Q: The target is a DUF2283 domain-containing protein from a marine sediment metagenome, possibly just one domain of it, and the binder is a nanobody.

Target sequence: MIKHVEYDRKANAIYIYFSDKAVAHTKKLDDMRYIDYDSEDAIVGVELLRVNDAVITDNLPNRAEIERALANKGIRAYA

Starting nanobody: EVQLVESGGGLVQAGGSLRLSCVASGITDDNFYAAWYRQPPGNERDWVATIMNAPIIYADSVKGRFTVSRDNAKNTLYLQMNSLEPEDTATYYCWDLFHDIWGQGTLVTVSS

Backbone model:
Amino acid sequence: MIKHVEYDRKANAIYIYFSDKAVAHTKKLDDMRYIDYDSEDAIVGVELLRVNDAVITDNLPNRAEIERALANKGIRAYA
Amino acid sequence: EVQLVESGGGLVQAGGSLRLSCVASGITDDNFYAAWYRQPPGNERDWVATIMNAPIIYADSVKGRFTVSRDNAKNTLYLQMNSLEPEDTATYYCWDLFHDIWGQGTLVTVSS
Repeated sequence: MIKHVEYDRKANAIYIYFSDKAVAHTKKLDDMRYIDYDSEDAIVGVELLRVNDAVITDNLPNRAEIERALANKGIRAYA
Repeated sequence: EVQLVESGGGLVQAGGSLRLSCVASGITDDNFYAAWYRQPPGNERDWVATIMNAPIIYADSVKGRFTVSRDNAKNTLYLQMNSLEPEDTATYYCWDLFHDIWGQGTLVTVSS
């Protein structure tokens, strides 16, 4: 469940918050997409870079929820 | 309460270097996602760099000259500025994205 979305428009980056727990490790999907997990492997957040080029949502956790959040910010998404 | 204090600004000649610090206090959740912004005299605040858990990203105008680093034990963010140019003259601010808090800024003046 997304708690909050932080969009830094000038940096062209989005952070999607799922929990307030400390990040224990981060998985790199590619140079533009990172997933943060807590010590129990539950999602903490998703870090998205270069979002003006559109966001690839393939393999993101909670994909449908993330796609809705991106659409609310006017960000185009594709697989 | 979360507070950010920038320091390290000053007067430097073109081609010189400075290291800025941003000390965060009052953080209780270990989430410190931060950015450096700068405001040149008479201009709007511009983005410099952002650090999250992913790699650090930089504005094109500073790539290769500026480096961000973080010391989590001290809750401190650094901006190492090399090869400074007069165009780098600005008040430099740190911004905690996660808590949406700004510091008060530190002035950097680059003379030719």

How does the starting design sit?

A: All structures and binding effects here come from computation, not laboratory measurement. Numbering is sequential along each chain, with no antibody scheme.

The nanobody lies mainly against the target's strands. In CDR1, D30 touches target A22 and Y33 meets target Y15. In CDR2, M52 rests on target Y15 and E47, N53 hydrogen-bonds to target D36, and A54, P55 and I57 cover target Y34 and L49. The backbone at binder positions 53 and 54 also bonds to target E47. In CDR3, W95 meets target D8 and F98 meets target Y17. The framework contributes too: Y37 hydrogen-bonds to target D8, and D46 forms a salt bridge with target K10.

Q: Round 1 changes the starting design by N31W/M52R/N53Y. What happens?

A: Predicted binding is greatly reduced, and no reliable complex emerges. Binder N31 only grazes the target, but M52 and N53 sit in the interface around target Y15, D36 and E47. Larger side chains may crowd that area, though the changes cannot be separated. The starting design remains the working design.

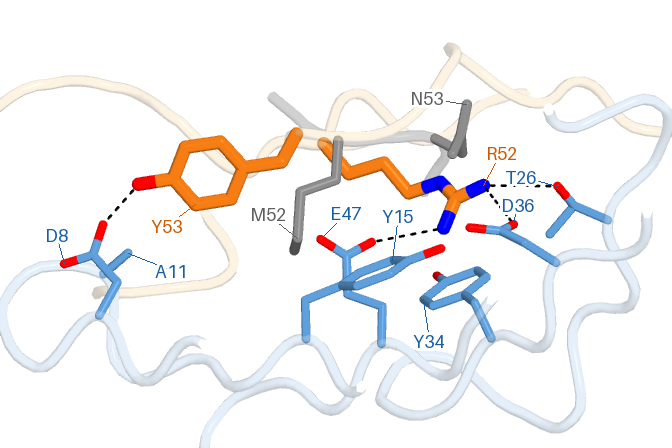
M52R and N53Y near target Y15, D36 and E47, with old side chains gray, new ones orange and target residues blue. Only one of the repeated predictions is pictured each time, with dashes for its possible hydrogen bonds; a bond that most other predictions lack is treated as absent in the text.

Q: Round 2 tries D29I/L97Y/F98I. How does it fare?

A: It is expected to be a much weaker binder and is dropped. The model cannot place it with confidence. Binder D29 and L97 have only marginal contacts beforehand, while F98 lies against target Y17, so losing that aromatic ring is one possible cause.

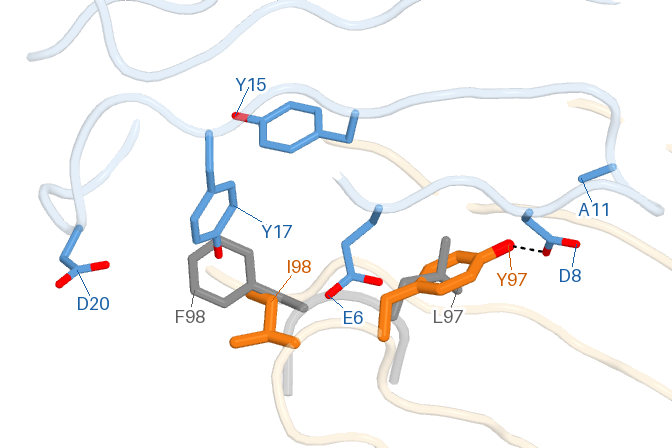
L97Y and F98I with target E6, D8, Y15 and Y17.

Q: What about D29L/N53D/I57Y in round 3?

A: This variant is predicted to bind far more weakly, again without a dependable pose, and is discarded. Aspartate at binder position 53 would put a negative charge beside target D36 and E47, which plausibly repel it. Tyrosine may also be too bulky where I57 meets target L49.

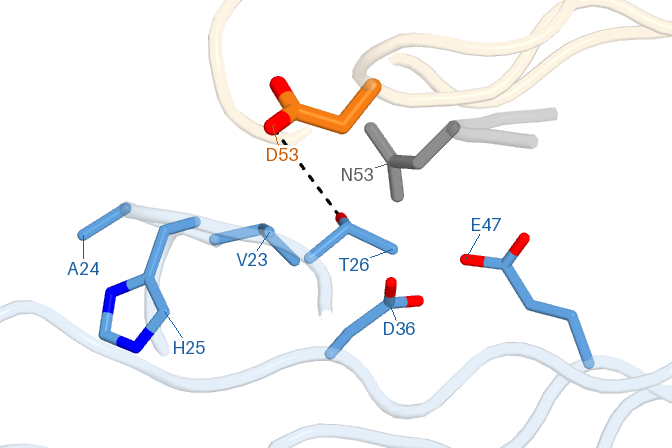
N53D with target V23, D36 and E47.

Q: Round 4 brings Y33M/N53V/F98W. What is the result?

A: Predicted binding is greatly improved, and this becomes the working design. Where binder Y33 meets only target Y15, flexible M33 reaches E6, D8 and A13 as well. V53 gives up the hydrogen bond to target D36 but nestles among Y15, V23, D36 and E47, keeping its backbone bond. W98 stays against target Y17.

Unchanged binder F32 also settles against target Y15 and V44 and bonds through its backbone to Y17, while the salt bridge to target K10 disappears. A closer overall fit seems to outweigh the lost polar contacts, but no single change can claim the credit.

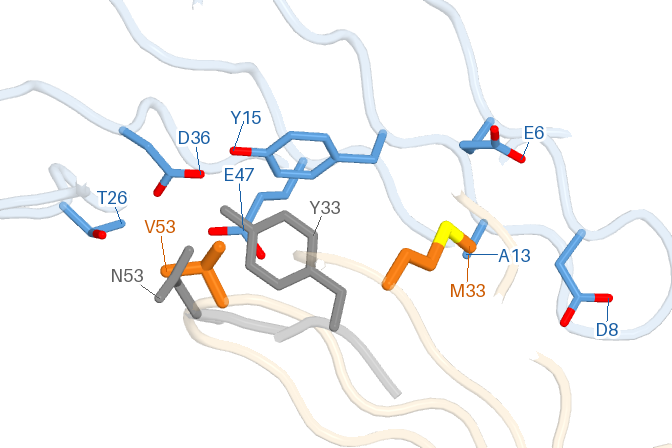
Y33M and N53V with target E6, D8, A13, Y15, D36 and E47.

Q: How does N31R/F32H compare in round 5?

A: It is superior by the score, and both changes are carried forward. Binder H32 keeps phenylalanine's contacts with target Y15, Y17 and V23, including the backbone bond, but loses V44. R31 only brushes target Y17, as asparagine does, and binder D29 now lies near the similarly charged target D20. These contacts do not explain the gain.

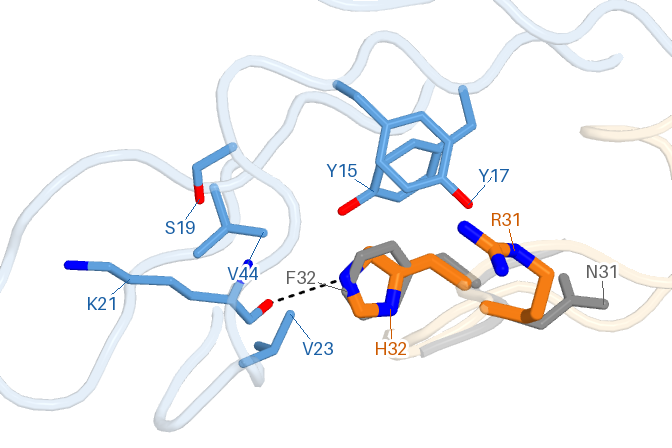
F32H and N31R with target Y15, Y17, V23 and V44.

Q: Round 6 is M52R/A54K/L97N. What does it do?

A: It sharply reduces predicted binding and is not kept. The nanobody shifts position. Binder R52 holds target Y15 but loses methionine's contacts with A13 and E47, while K54 loses target Y34 and the backbone bond to E47. N97 bonds to the backbone of target Y7 but leaves D8, and binder H32 no longer rests on target Y15 or Y17. Positive charges look attractive near these acidic residues, yet fit appears to matter more.

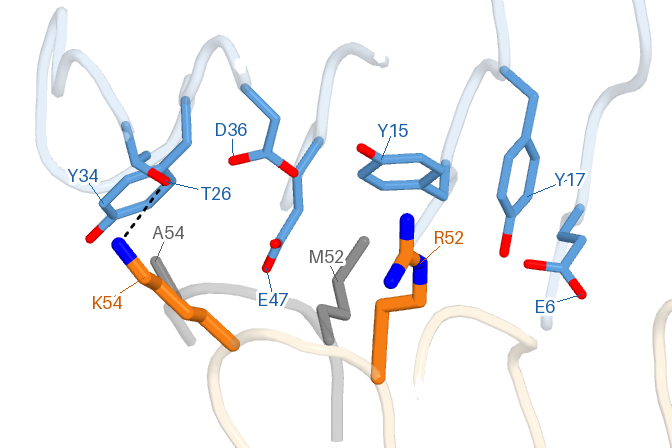
M52R and A54K with target Y15, Y34, D36 and E47.

Q: And M33R/A54G/L97Q in round 7?

A: A much weaker binder is expected, so the working design stands. No trustworthy pose is found. Binder M33 and L97 both offer nonpolar surface to target E6 and D8, which more polar replacements may fail to match. Glycine also removes the methyl group of A54, beside target Y34.

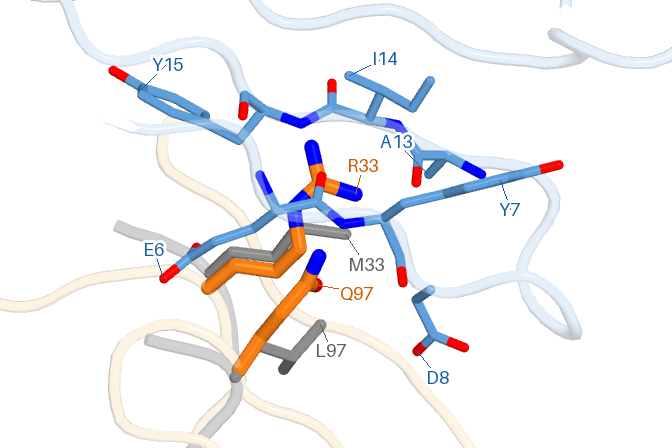
M33R and L97Q laid onto the earlier design's pose, with target E6, D8, A13 and Y15.

Q: Where does round 8, D29E/V53L, land?

A: Predicted binding is essentially unchanged, and neither change is adopted. Binder E29 moves clear of target D20. L53 keeps target Y15, V23 and the backbone bond to E47, but loses valine's close fit against D36 and E47. Binder H32 trades its contact with target V23 for a hydrogen bond to Y15. Leucine seems tolerable in this pairing.

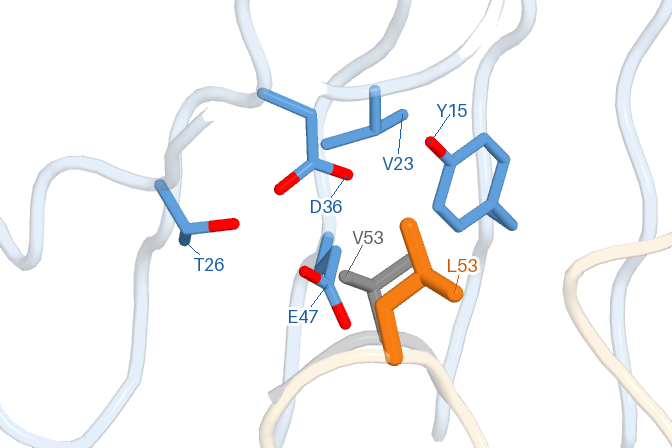
V53L with target Y15, V23, D36 and E47.

Q: Round 9 tests D30S/A54V/W95E. What comes out?

A: It scores about level with the working design, which stays. Binder S30 exchanges contact with target A22 for hydrogen bonds to the backbone of D20, and V54 adds target T26 while retaining Y34 and E47. However, binder E95 loses tryptophan's contact with target D8, and framework Y37 loses its hydrogen bond there. Gains and losses may cancel.

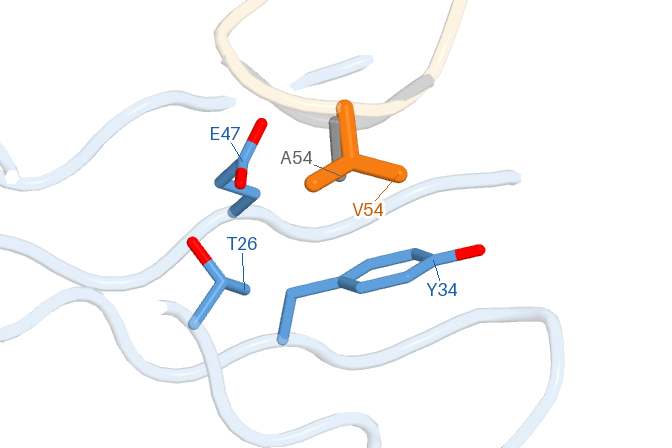
A54V with target T26, Y34 and E47.

Q: What follows from T50I/P55G/W98Y in round 10?

A: Predicted binding drops steeply, no convincing complex forms, and the changes are set aside. Isoleucine cannot make binder T50's hydrogen bond to target D8, and glycine lacks the ring that P55 sets against target Y34 and L49. Tyrosine may also cover less than W98, which in the working design spans target H4, E6 and Y17. Any of these could matter.

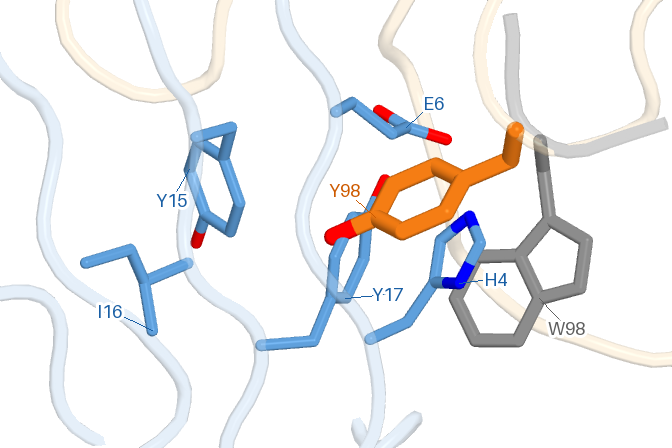
W98Y laid onto the earlier design's pose, with target H4, E6 and Y17.

Q: Round 11 introduces T50E/I57P/L97F. How does that go?

A: It is far inferior by the score and is dropped, its placement uncertain. Binder E50 would replace a hydrogen-bond donor to target D8 with a repelling charge. Proline could distort the backbone where I57 meets target L49, and F97 adds bulk beside target E6 and D8.

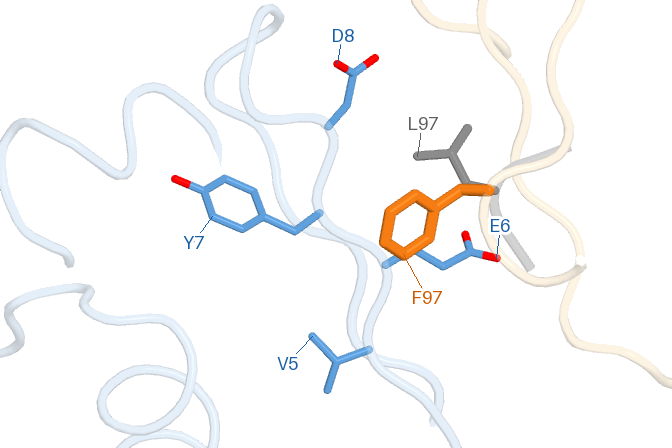
L97F laid onto the earlier design's pose, with target E6, Y7 and D8.

Q: What is predicted for H32V/M52R/W95K in round 12?

A: Much weaker binding, with no credible pose, so nothing carries forward. Binder position 32 loses the ring lying among target Y15, Y17 and V23, and position 95 loses the ring against target D8. M52R has now appeared in three unfavorable variants, which makes it suspect, although it always has company.

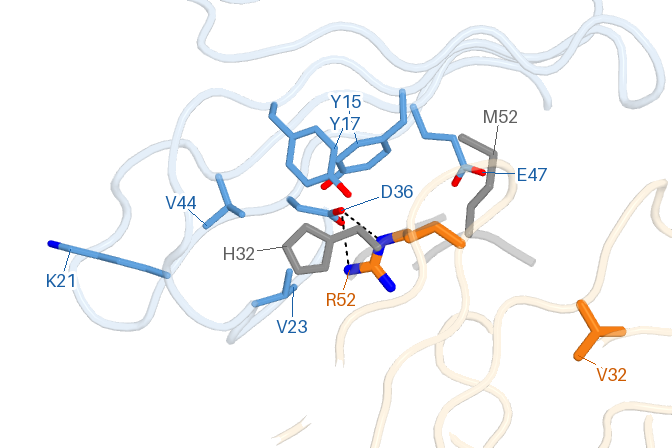
M52R and H32V with target Y15, Y17, V23 and E47.

Q: Round 13 pairs V53Q/L97V. What is the effect?

A: The pair is predicted to bind more weakly and is not retained. Binder Q53 keeps the backbone bond to target E47 but loses Y15, and the shorter V97 no longer reaches target D8. Binder H32 also slips off target Y15 and V23. New bonds from binder R31 to the backbone of target S19 and K21 apparently cannot compensate for the looser fit.

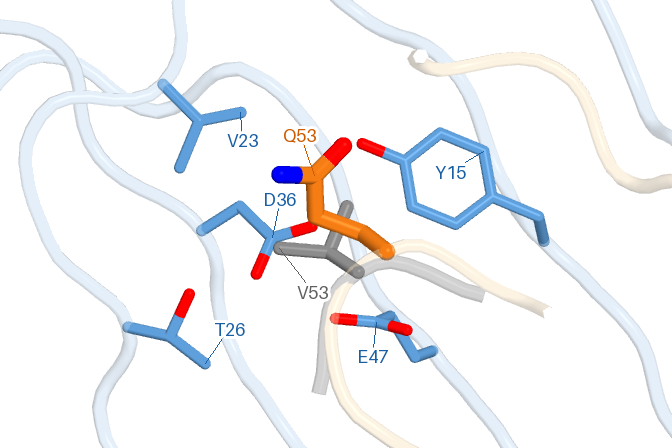
V53Q with target Y15, V23, D36 and E47.

Q: How about M33K/T50K/M52Y in round 14?

A: Predicted binding is heavily reduced, leaving the working design in place. The variant has no well-defined pose. Lysines could in principle pair with target E6 and D8, but they displace the broad contact of binder M33 and the hydrogen bond of T50. Rigid tyrosine may also fit poorly where M52 lies among target A13, Y15 and E47.

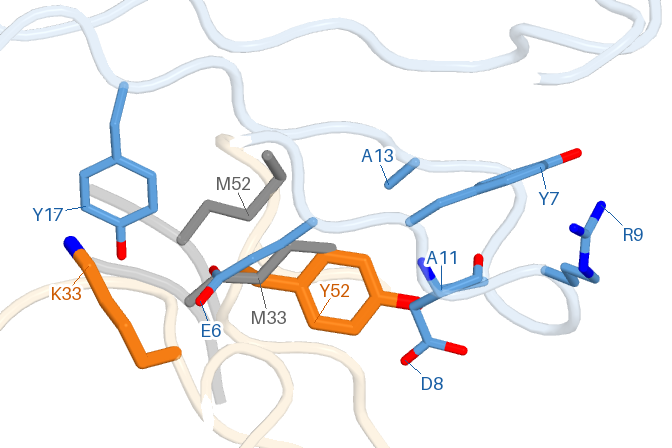
M33K and M52Y laid onto the earlier design's pose, with target E6, D8 and A13.

Q: Round 15 makes D29S/R31K/V53A. What does that give?

A: An expected weaker binder, which is passed over. Binder S29 removes the charge near target D20, and K31 skims target Y17 much as arginine does. A53 preserves the backbone bond to target E47 but loses valine's side-chain contacts with Y15, V23, D36 and E47. That unfilled space is the likeliest cause.

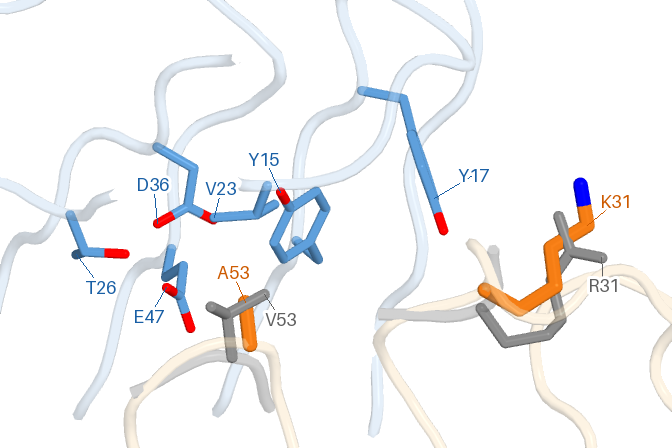
V53A and R31K with target Y15, Y17, V23, D36 and E47.

Q: And D30S/P55A/I57V in round 16?

A: This variant is predicted to bind more tightly and becomes the working design. Binder S30 again bonds to the backbone of target D20. A55 keeps target Y34 and L49 and adds a backbone hydrogen bond to E47, plausibly because alanine has the amide hydrogen that proline lacks. V57 still touches target L49, now joined by binder M52, while V53 loses its close fit against target E47. The new bonds may explain the gain, though none of the changes is tested alone.

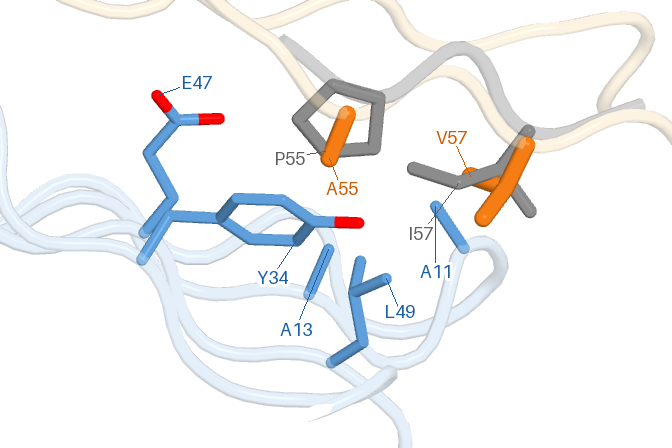
P55A and I57V with target Y34, E47 and L49.

Q: Round 17 applies H32W/M33I/W98M. How does it compare?

A: It is inferior by the score, so the round 16 design stays. Binder W32 makes no lasting contact, whereas histidine touches target Y15, Y17 and V23 and bonds to the backbone of K21. I33 retains only target Y15. M98 retains only target Y17, losing H4, E6 and the backbone bond to E6. Binder R31 gains contacts with target Y15 and S19, but seemingly not enough.

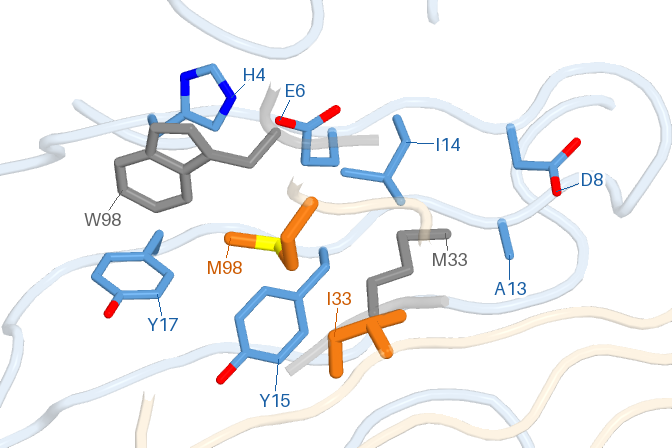
M33I and W98M with target H4, E6, D8, Y15 and Y17.

Q: What happens with R31F/M33E/V53L in round 18?

A: Predicted binding is greatly reduced, and the changes are discarded. Binder E33 loses methionine's contacts and places a negative charge near target E6. F31 finds no stable partner, L53 lacks the backbone bond to target E47, and binder H32 comes away from target Y17. Since V53L is tolerated in round 8, M33E is the likelier culprit.

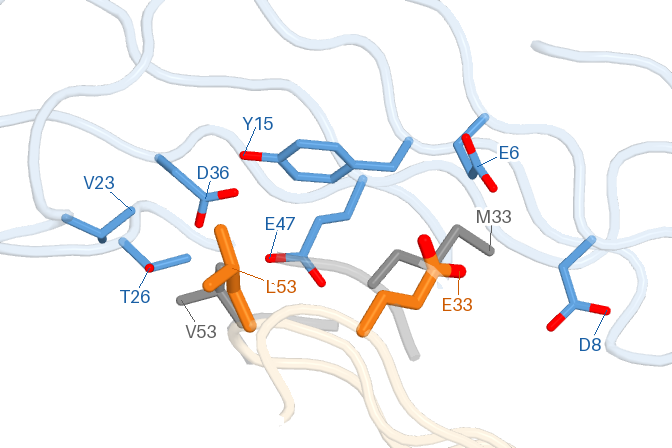
V53L and M33E with target E6, D8, Y15, D36 and E47.

Q: Which design comes out best overall?

A: The round 16 design, which carries D30S/N31R/F32H/Y33M/N53V/P55A/I57V/F98W. It has a confidently modelled interface and is predicted to bind far more tightly than the starting nanobody.

Final sequence: EVQLVESGGGLVQAGGSLRLSCVASGITDSRHMAAWYRQPPGNERDWVATIMVAAIVYADSVKGRFTVSRDNAKNTLYLQMNSLEPEDTATYYCWDLWHDIWGQGTLVTVSS

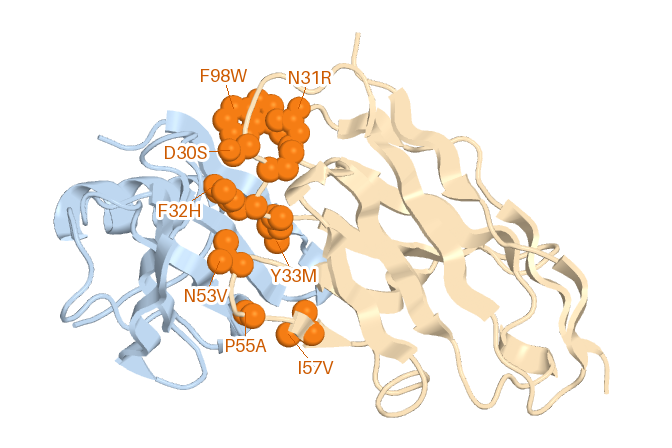
The whole final complex, with the target pale blue, the binder pale orange and side chains that differ from the start as orange spheres.

Q: What does this target want from a binder?

A: The predictions favor close-fitting, mostly uncharged side chains across its strands, though grouped changes leave individual preferences uncertain. Around target Y15, they favor a modest ring such as histidine at binder position 32, flexible methionines at 33 and 52, and a medium nonpolar residue such as valine at 53.

Near target Y34 and L49, compact side chains suit binder positions 54, 55 and 57, with the backbone from 53 to 55 free to bond to target E47. Binder W98 and L97 cover the strand carrying target H4, E6 and D8. The hydroxyls of binder T50 and Y37 suit target D8, and that of S30 suits the backbone of target D20.

The predictions disfavor acidic residues at binder positions 33, 50 and 53, and shrinking 53 to alanine. Despite the target's acidic surface, every variant with lysine or arginine at binder position 33, 50, 52, 54 or 95 is predicted to bind far more weakly, which suggests that opposite charge cannot substitute for fit.